# Nanobody substitutions against a RelE/ParE family toxin

The target is a RelE/ParE family toxin from a type II toxin-antitoxin system of Pseudomonadota, possibly a single domain of the protein.

Target sequence: MQKINWSLEALNDFEDYVDWYLKYADEVVALRFIQSIESALKYILLNQHASRMVSEIPELREYIVYDFPFLISYWIKNQDEIIITSFLHQKMKK

Starting nanobody: QVQLVESGGGLVQPGRSLRLSCAASGYILRFFTLAWYRQAPGKQRELVASISADGTTDYADSVKGRFTISRDNGKNTVYLQMNSLKPEDTAVYYCNVELSNYWGQGTQVTVSS

In silico complex, binder last:
Amino acid sequence: MQKINWSLEALNDFEDYVDWYLKYADEVVALRFIQSIESALKYILLNQHASRMVSEIPELREYIVYDFPFLISYWIKNQDEIIITSFLHQKMKK
Amino acid sequence: QVQLVESGGGLVQPGRSLRLSCAASGYILRFFTLAWYRQAPGKQRELVASISADGTTDYADSVKGRFTISRDNGKNTVYLQMNSLKPEDTAVYYCNVELSNYWGQGTQVTVSS
Repeated sequence: MQKINWSLEALNDFEDYVDWYLKYADEVVALRFIQSIESALKYILLNQHASRMVSEIPELREYIVYDFPFLISYWIKNQDEIIITSFLHQKMKK
Repeated sequence: QVQLVESGGGLVQPGRSLRLSCAASGYILRFFTLAWYRQAPGKQRELVASISADGTTDYADSVKGRFTISRDNGKNTVYLQMNSLKPEDTAVYYCNVELSNYWGQGTQVTVSS
């Protein structure tokens, strides 16, 4: 019924960070990173209107990942579809 | 290119068993939560079982005690062992990488006399 889709850019960014943790940290850190994002997406699906609004547009939300320094921006397109629009490291936020 | 391929479906009599497999190419499954879903004709797709990267499993109430999800990370494959099959288990079964929303094409399971 309800699903999450990723913009190409957001999915690429997420997968690049998975690769980065595998390469420059270790498998334990990479697994914890992935599990943290899995938990974030489950929360977003269950609580899609609970995250803070991005400025003027009420369907645009921002979720702060607590265990890792990332922001997940998403668009509530309709009651059946959520689009992950960006996946950003907090120090890269502009 | 990510590809998930389900296999192992078929026509079986009630009370029999089947083992479904889902093999991935272009994607390393070991870090992700994997799931089996099913969809009977005219019904919504429903979660059957899931398995986290650390091996923690969860099951729909209708299949607990009869179905077992497992993974073989060395073969990049997830399995669903289905025992004591019932006619109400008849559906197309799909494997899924929950975080990235990758899905297979599905395999038909039909339980009928």

The site is mostly helical, formed by target Leu11, Phe14, Glu15, Val18, Leu22, Glu27, Leu31, Ile34, Gln35, Ile37, Glu38 and Leu41, with Ile4, Asn5 and Trp6 on a strand. Numbering is sequential along each chain and follows no antibody scheme.

All structures and binding outcomes here are computed predictions, not laboratory measurements. Each round applies script-chosen substitutions to the reference, the best nanobody so far. The first reference is the starting design, which has no reliable placement on the target.

## Round 1: Arg30Tyr, Leu99His, Ser100Met

With Arg30Tyr in CDR1 and Leu99His and Ser100Met in CDR3, the nanobody is predicted to bind more weakly. It loses a positive charge, becomes more polar at position 99 and gains bulk at 100. Neither design docks convincingly, so contacts cannot explain the result.

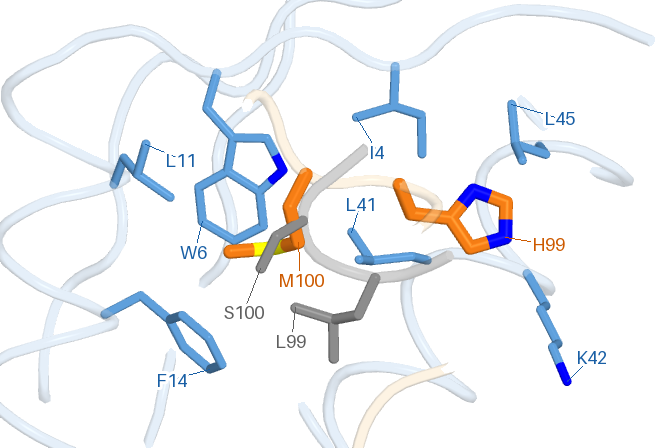
Leu99His and Ser100Met, with old side chains gray and new ones orange, near target Trp6, Leu11, Phe14 and Leu41 in blue. These views use one predicted model apiece and draw its polar contacts as dashes; only those that persist from model to model count as bonds in the text.

## Round 2: Arg30Leu, Phe32Val

Arg30Leu and Phe32Val together weaken predicted binding. Aliphatic side chains replace a charge and an aromatic ring in CDR1, but the placement stays too uncertain to interpret.

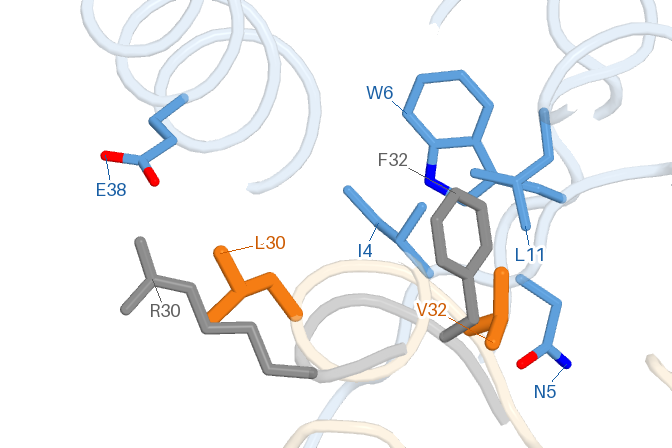
Phe32Val and Arg30Leu near target Trp6, Leu11 and Glu38, with the old binder overlaid on the new pose.

## Round 3: Phe31Leu, Phe32Leu

Phe31Leu with Phe32Leu leaves predicted binding about the same, and the reference stands. A defined pose does appear: binder Leu31 rests against target Leu22, Leu31 and Ile34, while binder Leu32 only grazes target Ile34 and Glu38. Leucine seems to fit this hydrophobic surface more fully from position 31 than from 32.

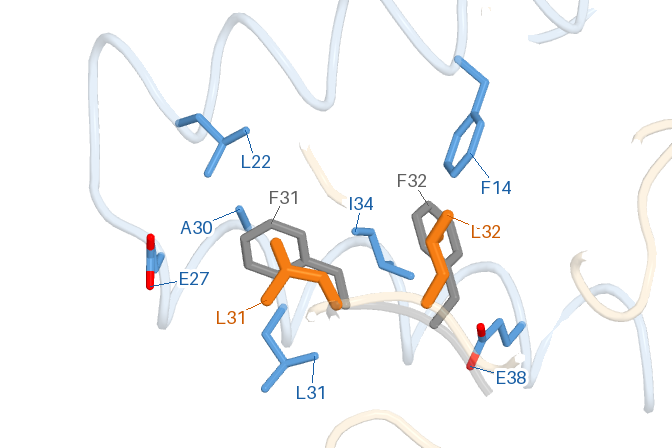
Phe31Leu and Phe32Leu beside target Leu22, Leu31, Ile34 and Glu38.

## Round 4: Tyr27Asp, Thr33Ser, Glu98Asp

The combination of Tyr27Asp, Thr33Ser and Glu98Asp is predicted to bind more weakly. All three side chains shrink, and the added negative charge may suit a glutamate-rich site poorly, though there is no dependable pose to support that idea.

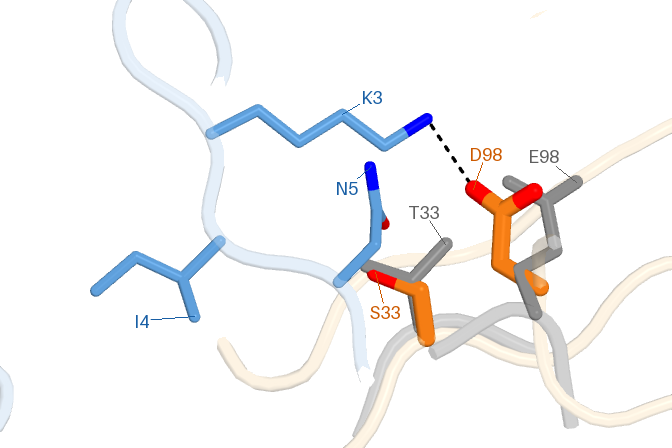
Glu98Asp and Thr33Ser near target Lys3, Ile4 and Asn5, with the old binder overlaid on the new pose.

## Round 5: Arg30Tyr, Phe31Leu

Pairing Arg30Tyr with Phe31Leu gives weaker predicted binding, again without a settled pose. Every design lacking binder Arg30 has fared worse so far, but each carries other changes too.

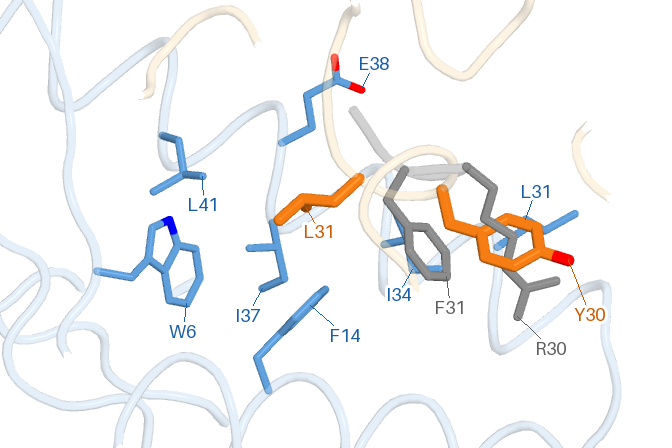
Phe31Leu and Arg30Tyr near target Phe14, Ile34 and Glu38, with the old binder superimposed on the new pose.

## Round 6: Tyr27Phe

With Tyr27Phe alone, the nanobody is expected to bind more weakly. Only a hydroxyl is removed, which suggests that this group is useful, although the unresolved placement identifies no partner for it.

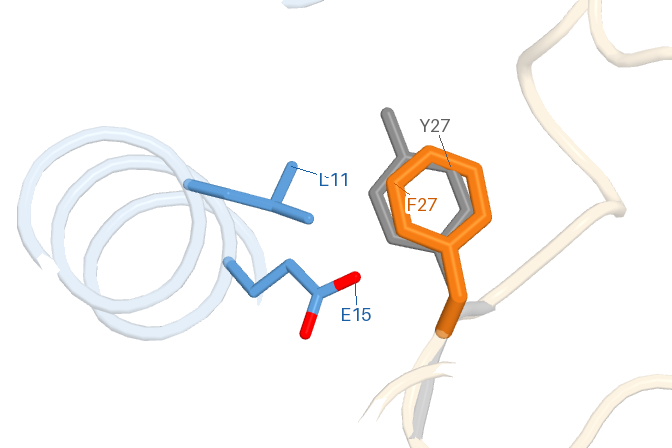
Tyr27Phe near target Leu11 and Glu15, with the old binder superimposed on the new pose.

## Round 7: Ser100Val

The Ser100Val variant is predicted to bind far more tightly and becomes the reference. The nanobody now takes a well-defined pose, with its Val100 against target Leu11 and Phe14. Serine offers this nonpolar patch a hydroxyl that is costly to bury, whereas valine offers compact hydrocarbon branches that probably anchor CDR3.

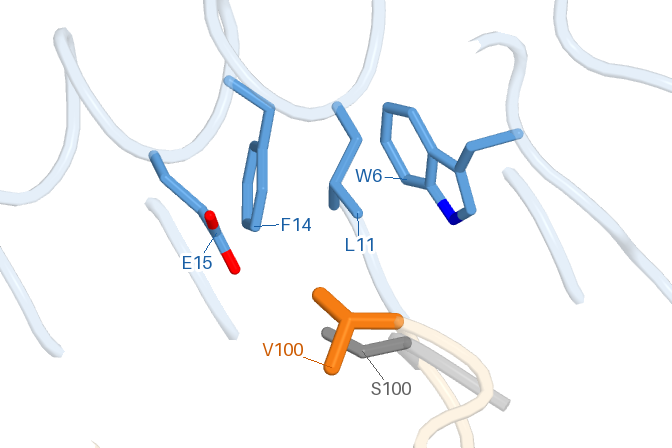
Ser100Val beside target Trp6, Leu11, Phe14 and Glu15.

## Round 8: Phe32Leu

Phe32Leu makes predicted binding far weaker. Binder Phe32 spans target Phe14 and Ile34, but leucine reaches only Ile34. The hydrogen bond from binder Tyr27 to target Glu15 also disappears, so the ring may both cover the hydrophobic surface and hold CDR1 in position.

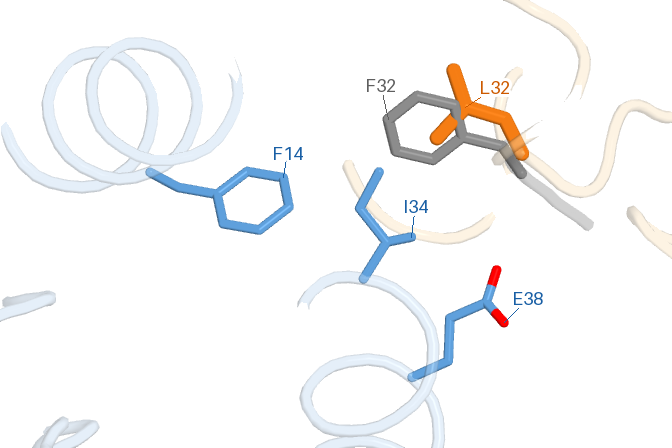
Phe32Leu beside target Phe14, Ile34 and Glu38.

## Round 9: Tyr27Gln

After Tyr27Gln, the design is predicted to bind more weakly. Binder Tyr27 lies against target Glu15 and hydrogen-bonds to it, while glutamine keeps no lasting contact. Together with round 6, this suggests that the position benefits from both the ring and its hydroxyl.

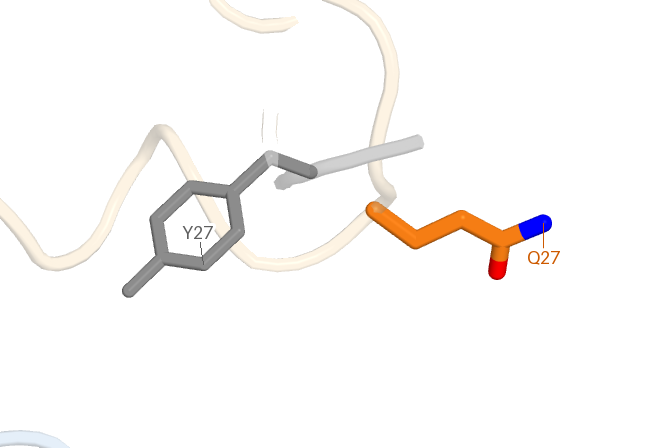
Tyr27Gln, with the old binder overlaid on the new pose and no target residue near enough to draw.

## Round 10: Phe31Leu, Phe32Tyr

Phe31Leu and Phe32Tyr together tighten predicted binding, and both enter the reference. Binder position 31 still meets target Leu22, Glu27, Leu31 and Ile34, and Tyr32 retains the ring's contacts with target Phe14 and Ile34. Binder Arg30 newly settles against target Glu27. A subtly better seating of CDR1 is plausible, but neither substitution can be credited alone.

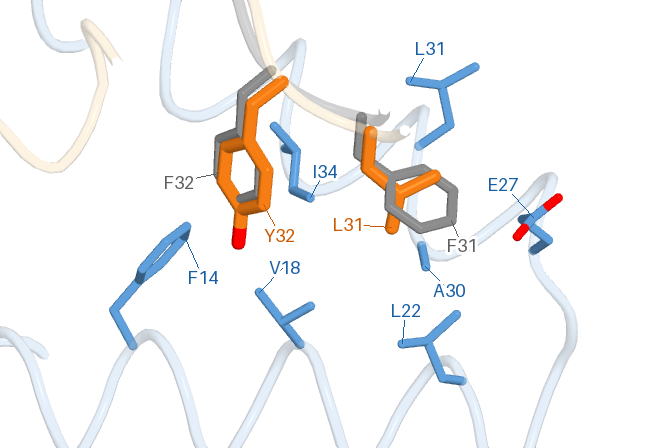
Phe31Leu and Phe32Tyr among target Phe14, Leu22, Glu27, Leu31 and Ile34.

## Round 11: Tyr27Pro, Leu31Ile, Leu99Ile

A design carrying Tyr27Pro, Leu31Ile and Leu99Ile is predicted to bind more weakly. Proline gives up the tyrosine's hold on target Glu15, and binder Ile31 loses target Glu27. Binder Ile99 keeps the backbone hydrogen bond to target Trp6 and contact with target Phe14, Ile37 and Glu38, but no longer reaches Leu41. Isoleucine branches nearer the backbone than leucine, which may spoil the fit. A new contact between binder Tyr102 and target Glu15 apparently does not compensate.

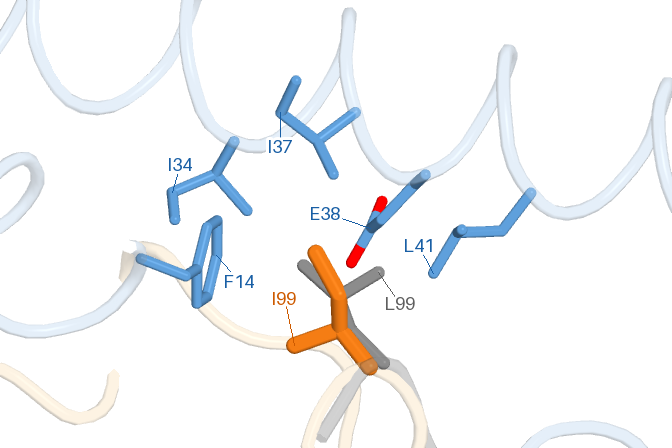
Leu99Ile among target Phe14, Ile37, Glu38 and Leu41.

## Round 12: Leu34Val, Val100Tyr

Leu34Val with Val100Tyr weakens modelled binding. Binder position 34 makes no sustained target contact in either form. Binder Tyr100 keeps target Leu11 and Phe14 and extends to Glu15, while binder Tyr27 loses that glutamate and Arg30 no longer lies against target Glu27. The larger ring may be displacing CDR1.

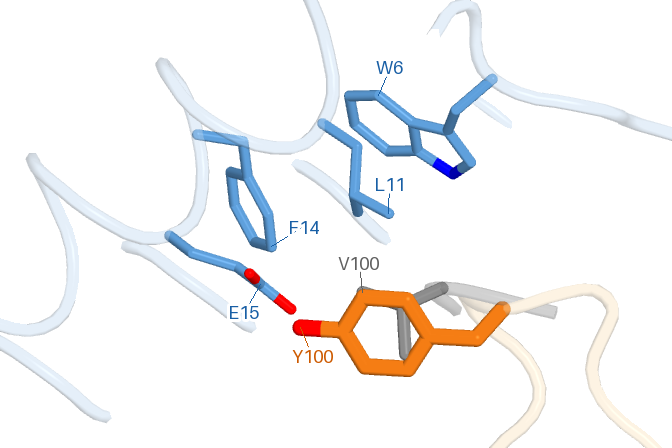
Val100Tyr beside target Trp6, Leu11, Phe14 and Glu15.

## Round 13: Leu31Asn, Thr33Trp, Leu99Phe

With Leu31Asn, Thr33Trp and Leu99Phe, the nanobody is predicted to bind far more weakly and can no longer be placed reliably. A polar amide replaces a leucine on a largely hydrophobic patch, tryptophan replaces a threonine that just brushes target Glu38, and phenylalanine enlarges a side chain already fitted against target Phe14, Ile37, Glu38 and Leu41. Mismatched polarity, crowding or both could be responsible.

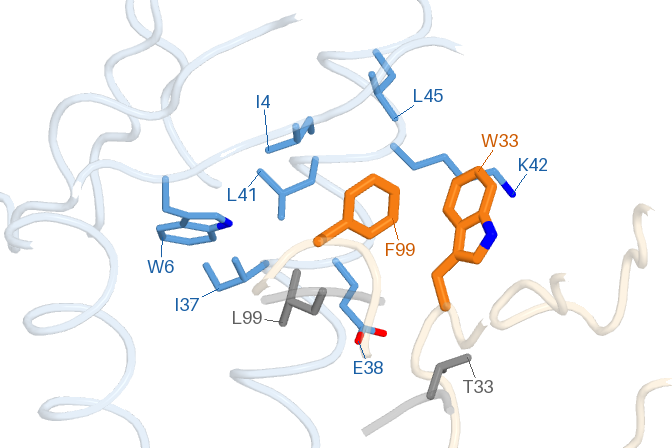
Leu99Phe and Thr33Trp near target Trp6, Ile37, Glu38 and Leu41.

## Round 14: Tyr27Met, Arg30Asn, Tyr32Trp

Tyr27Met, Arg30Asn and Tyr32Trp yield weaker predicted binding. Binder Trp32 reaches target Val18 as well as Phe14 and Ile34. However, methionine loses the hydrogen bond and packing with target Glu15, and the short, neutral asparagine loses arginine's salt bridge to target Glu27. These losses may mask any benefit from the larger ring.

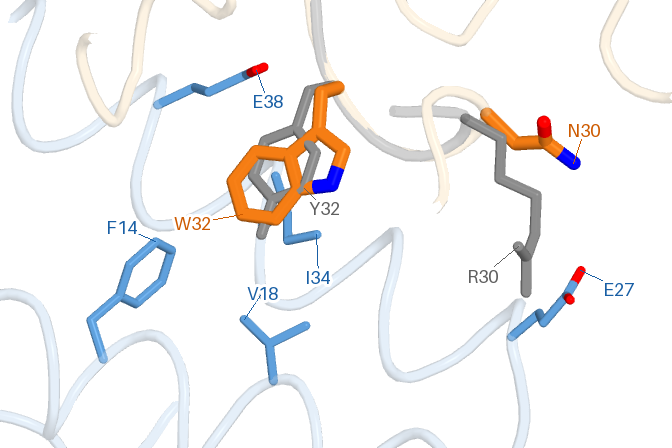
Tyr32Trp and Arg30Asn near target Phe14, Val18, Glu27 and Ile34.

## Round 15: Leu31Phe, Ser52Thr, Val100Thr

Combining Leu31Phe, Ser52Thr and Val100Thr gives a design expected to bind more weakly. Binder position 31 keeps its partners, and position 52 has no steady ones. Binder Thr100, shaped like valine but polar, leaves target Leu11 and Phe14 and only skims Ile4 and Trp6. Binder Leu99 loses target Phe14 and Ile37, and binder Arg30 its packing with target Glu27.

In exchange, binder Asn101 touches target Leu11 and hydrogen-bonds to the backbone of target Trp6, and binder Tyr102 meets target Glu15. CDR3 seems to shift off the hydrophobic patch, though the threonine's role is not isolated.

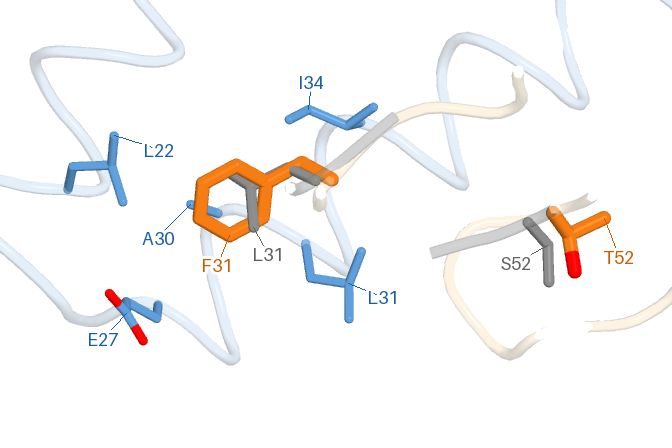
Leu31Phe and Ser52Thr with target Leu22, Glu27, Leu31 and Ile34.

## Round 16: Leu34Val, Ala53Ser, Glu98Thr

With Leu34Val, Ala53Ser and Glu98Thr, the nanobody is predicted to bind more tightly, and all three are kept. In CDR2, Ala53 only brushes target Leu31, whereas serine hydrogen-bonds to target Gln35. Binder positions 34 and 98 have no steady target contact before or after, although removing Glu98 might ease repulsion from the acidic site. The gain belongs to the set, and comes despite lost packing between binder Arg30 and target Glu27 and between binder Leu31 and target Leu22.

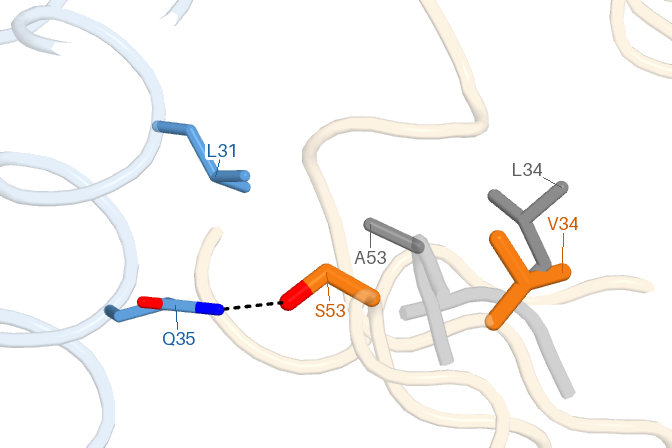
Ala53Ser and Leu34Val with target Leu31 and Gln35.

## The resulting design

The round 16 design is the best overall, with a confidently modelled interface and far tighter predicted binding than the start. It carries Phe31Leu, Phe32Tyr, Leu34Val, Ala53Ser, Glu98Thr and Ser100Val.

Final sequence: QVQLVESGGGLVQPGRSLRLSCAASGYILRLYTVAWYRQAPGKQRELVASISSDGTTDYADSVKGRFTISRDNGKNTVYLQMNSLKPEDTAVYYCNVTLVNYWGQGTQVTVSS

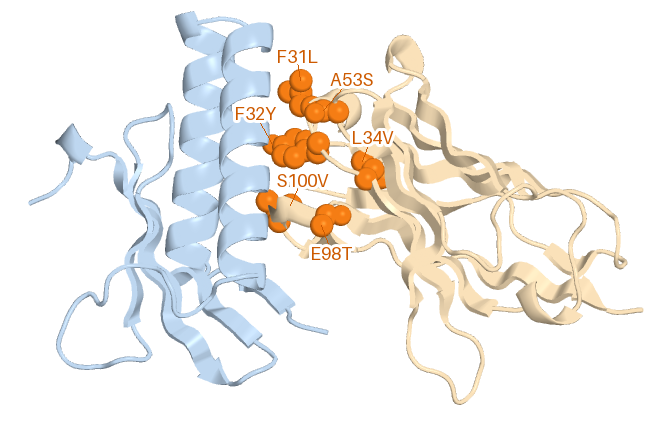
The whole final complex, with the target pale blue, the binder pale orange and side chains changed from the start as orange spheres.

## What this target wants from a binder

The predictions favor a hydrophobic center around target Phe14. The clearest evidence supports a compact, nonpolar valine at binder position 100, against target Leu11 and Phe14, and an aromatic ring at 32, across target Phe14 and Ile34. Leucines at binder positions 99 and 31 extend this surface to target Ile37 and Leu41 and to target Leu31 and Ile34, respectively, though both positions are varied only in combinations.

Polar contacts complete the modelled interface. Binder Tyr27 and Tyr102 hydrogen-bond to target Glu15, Thr33 to target Glu38, Ser53 to target Gln35, Asn101 to target Asn5 and the Leu99 backbone to target Trp6. Binder Arg30 forms a salt bridge with target Glu27.

The predictions argue against removing the binder's ring at 32 or replacing its Tyr27. More tentatively, because the evidence comes from combined substitutions, they disfavor losing Arg30, placing a polar residue at 31, adding bulk at 33, replacing Leu99, or making Val100 bulkier or more polar.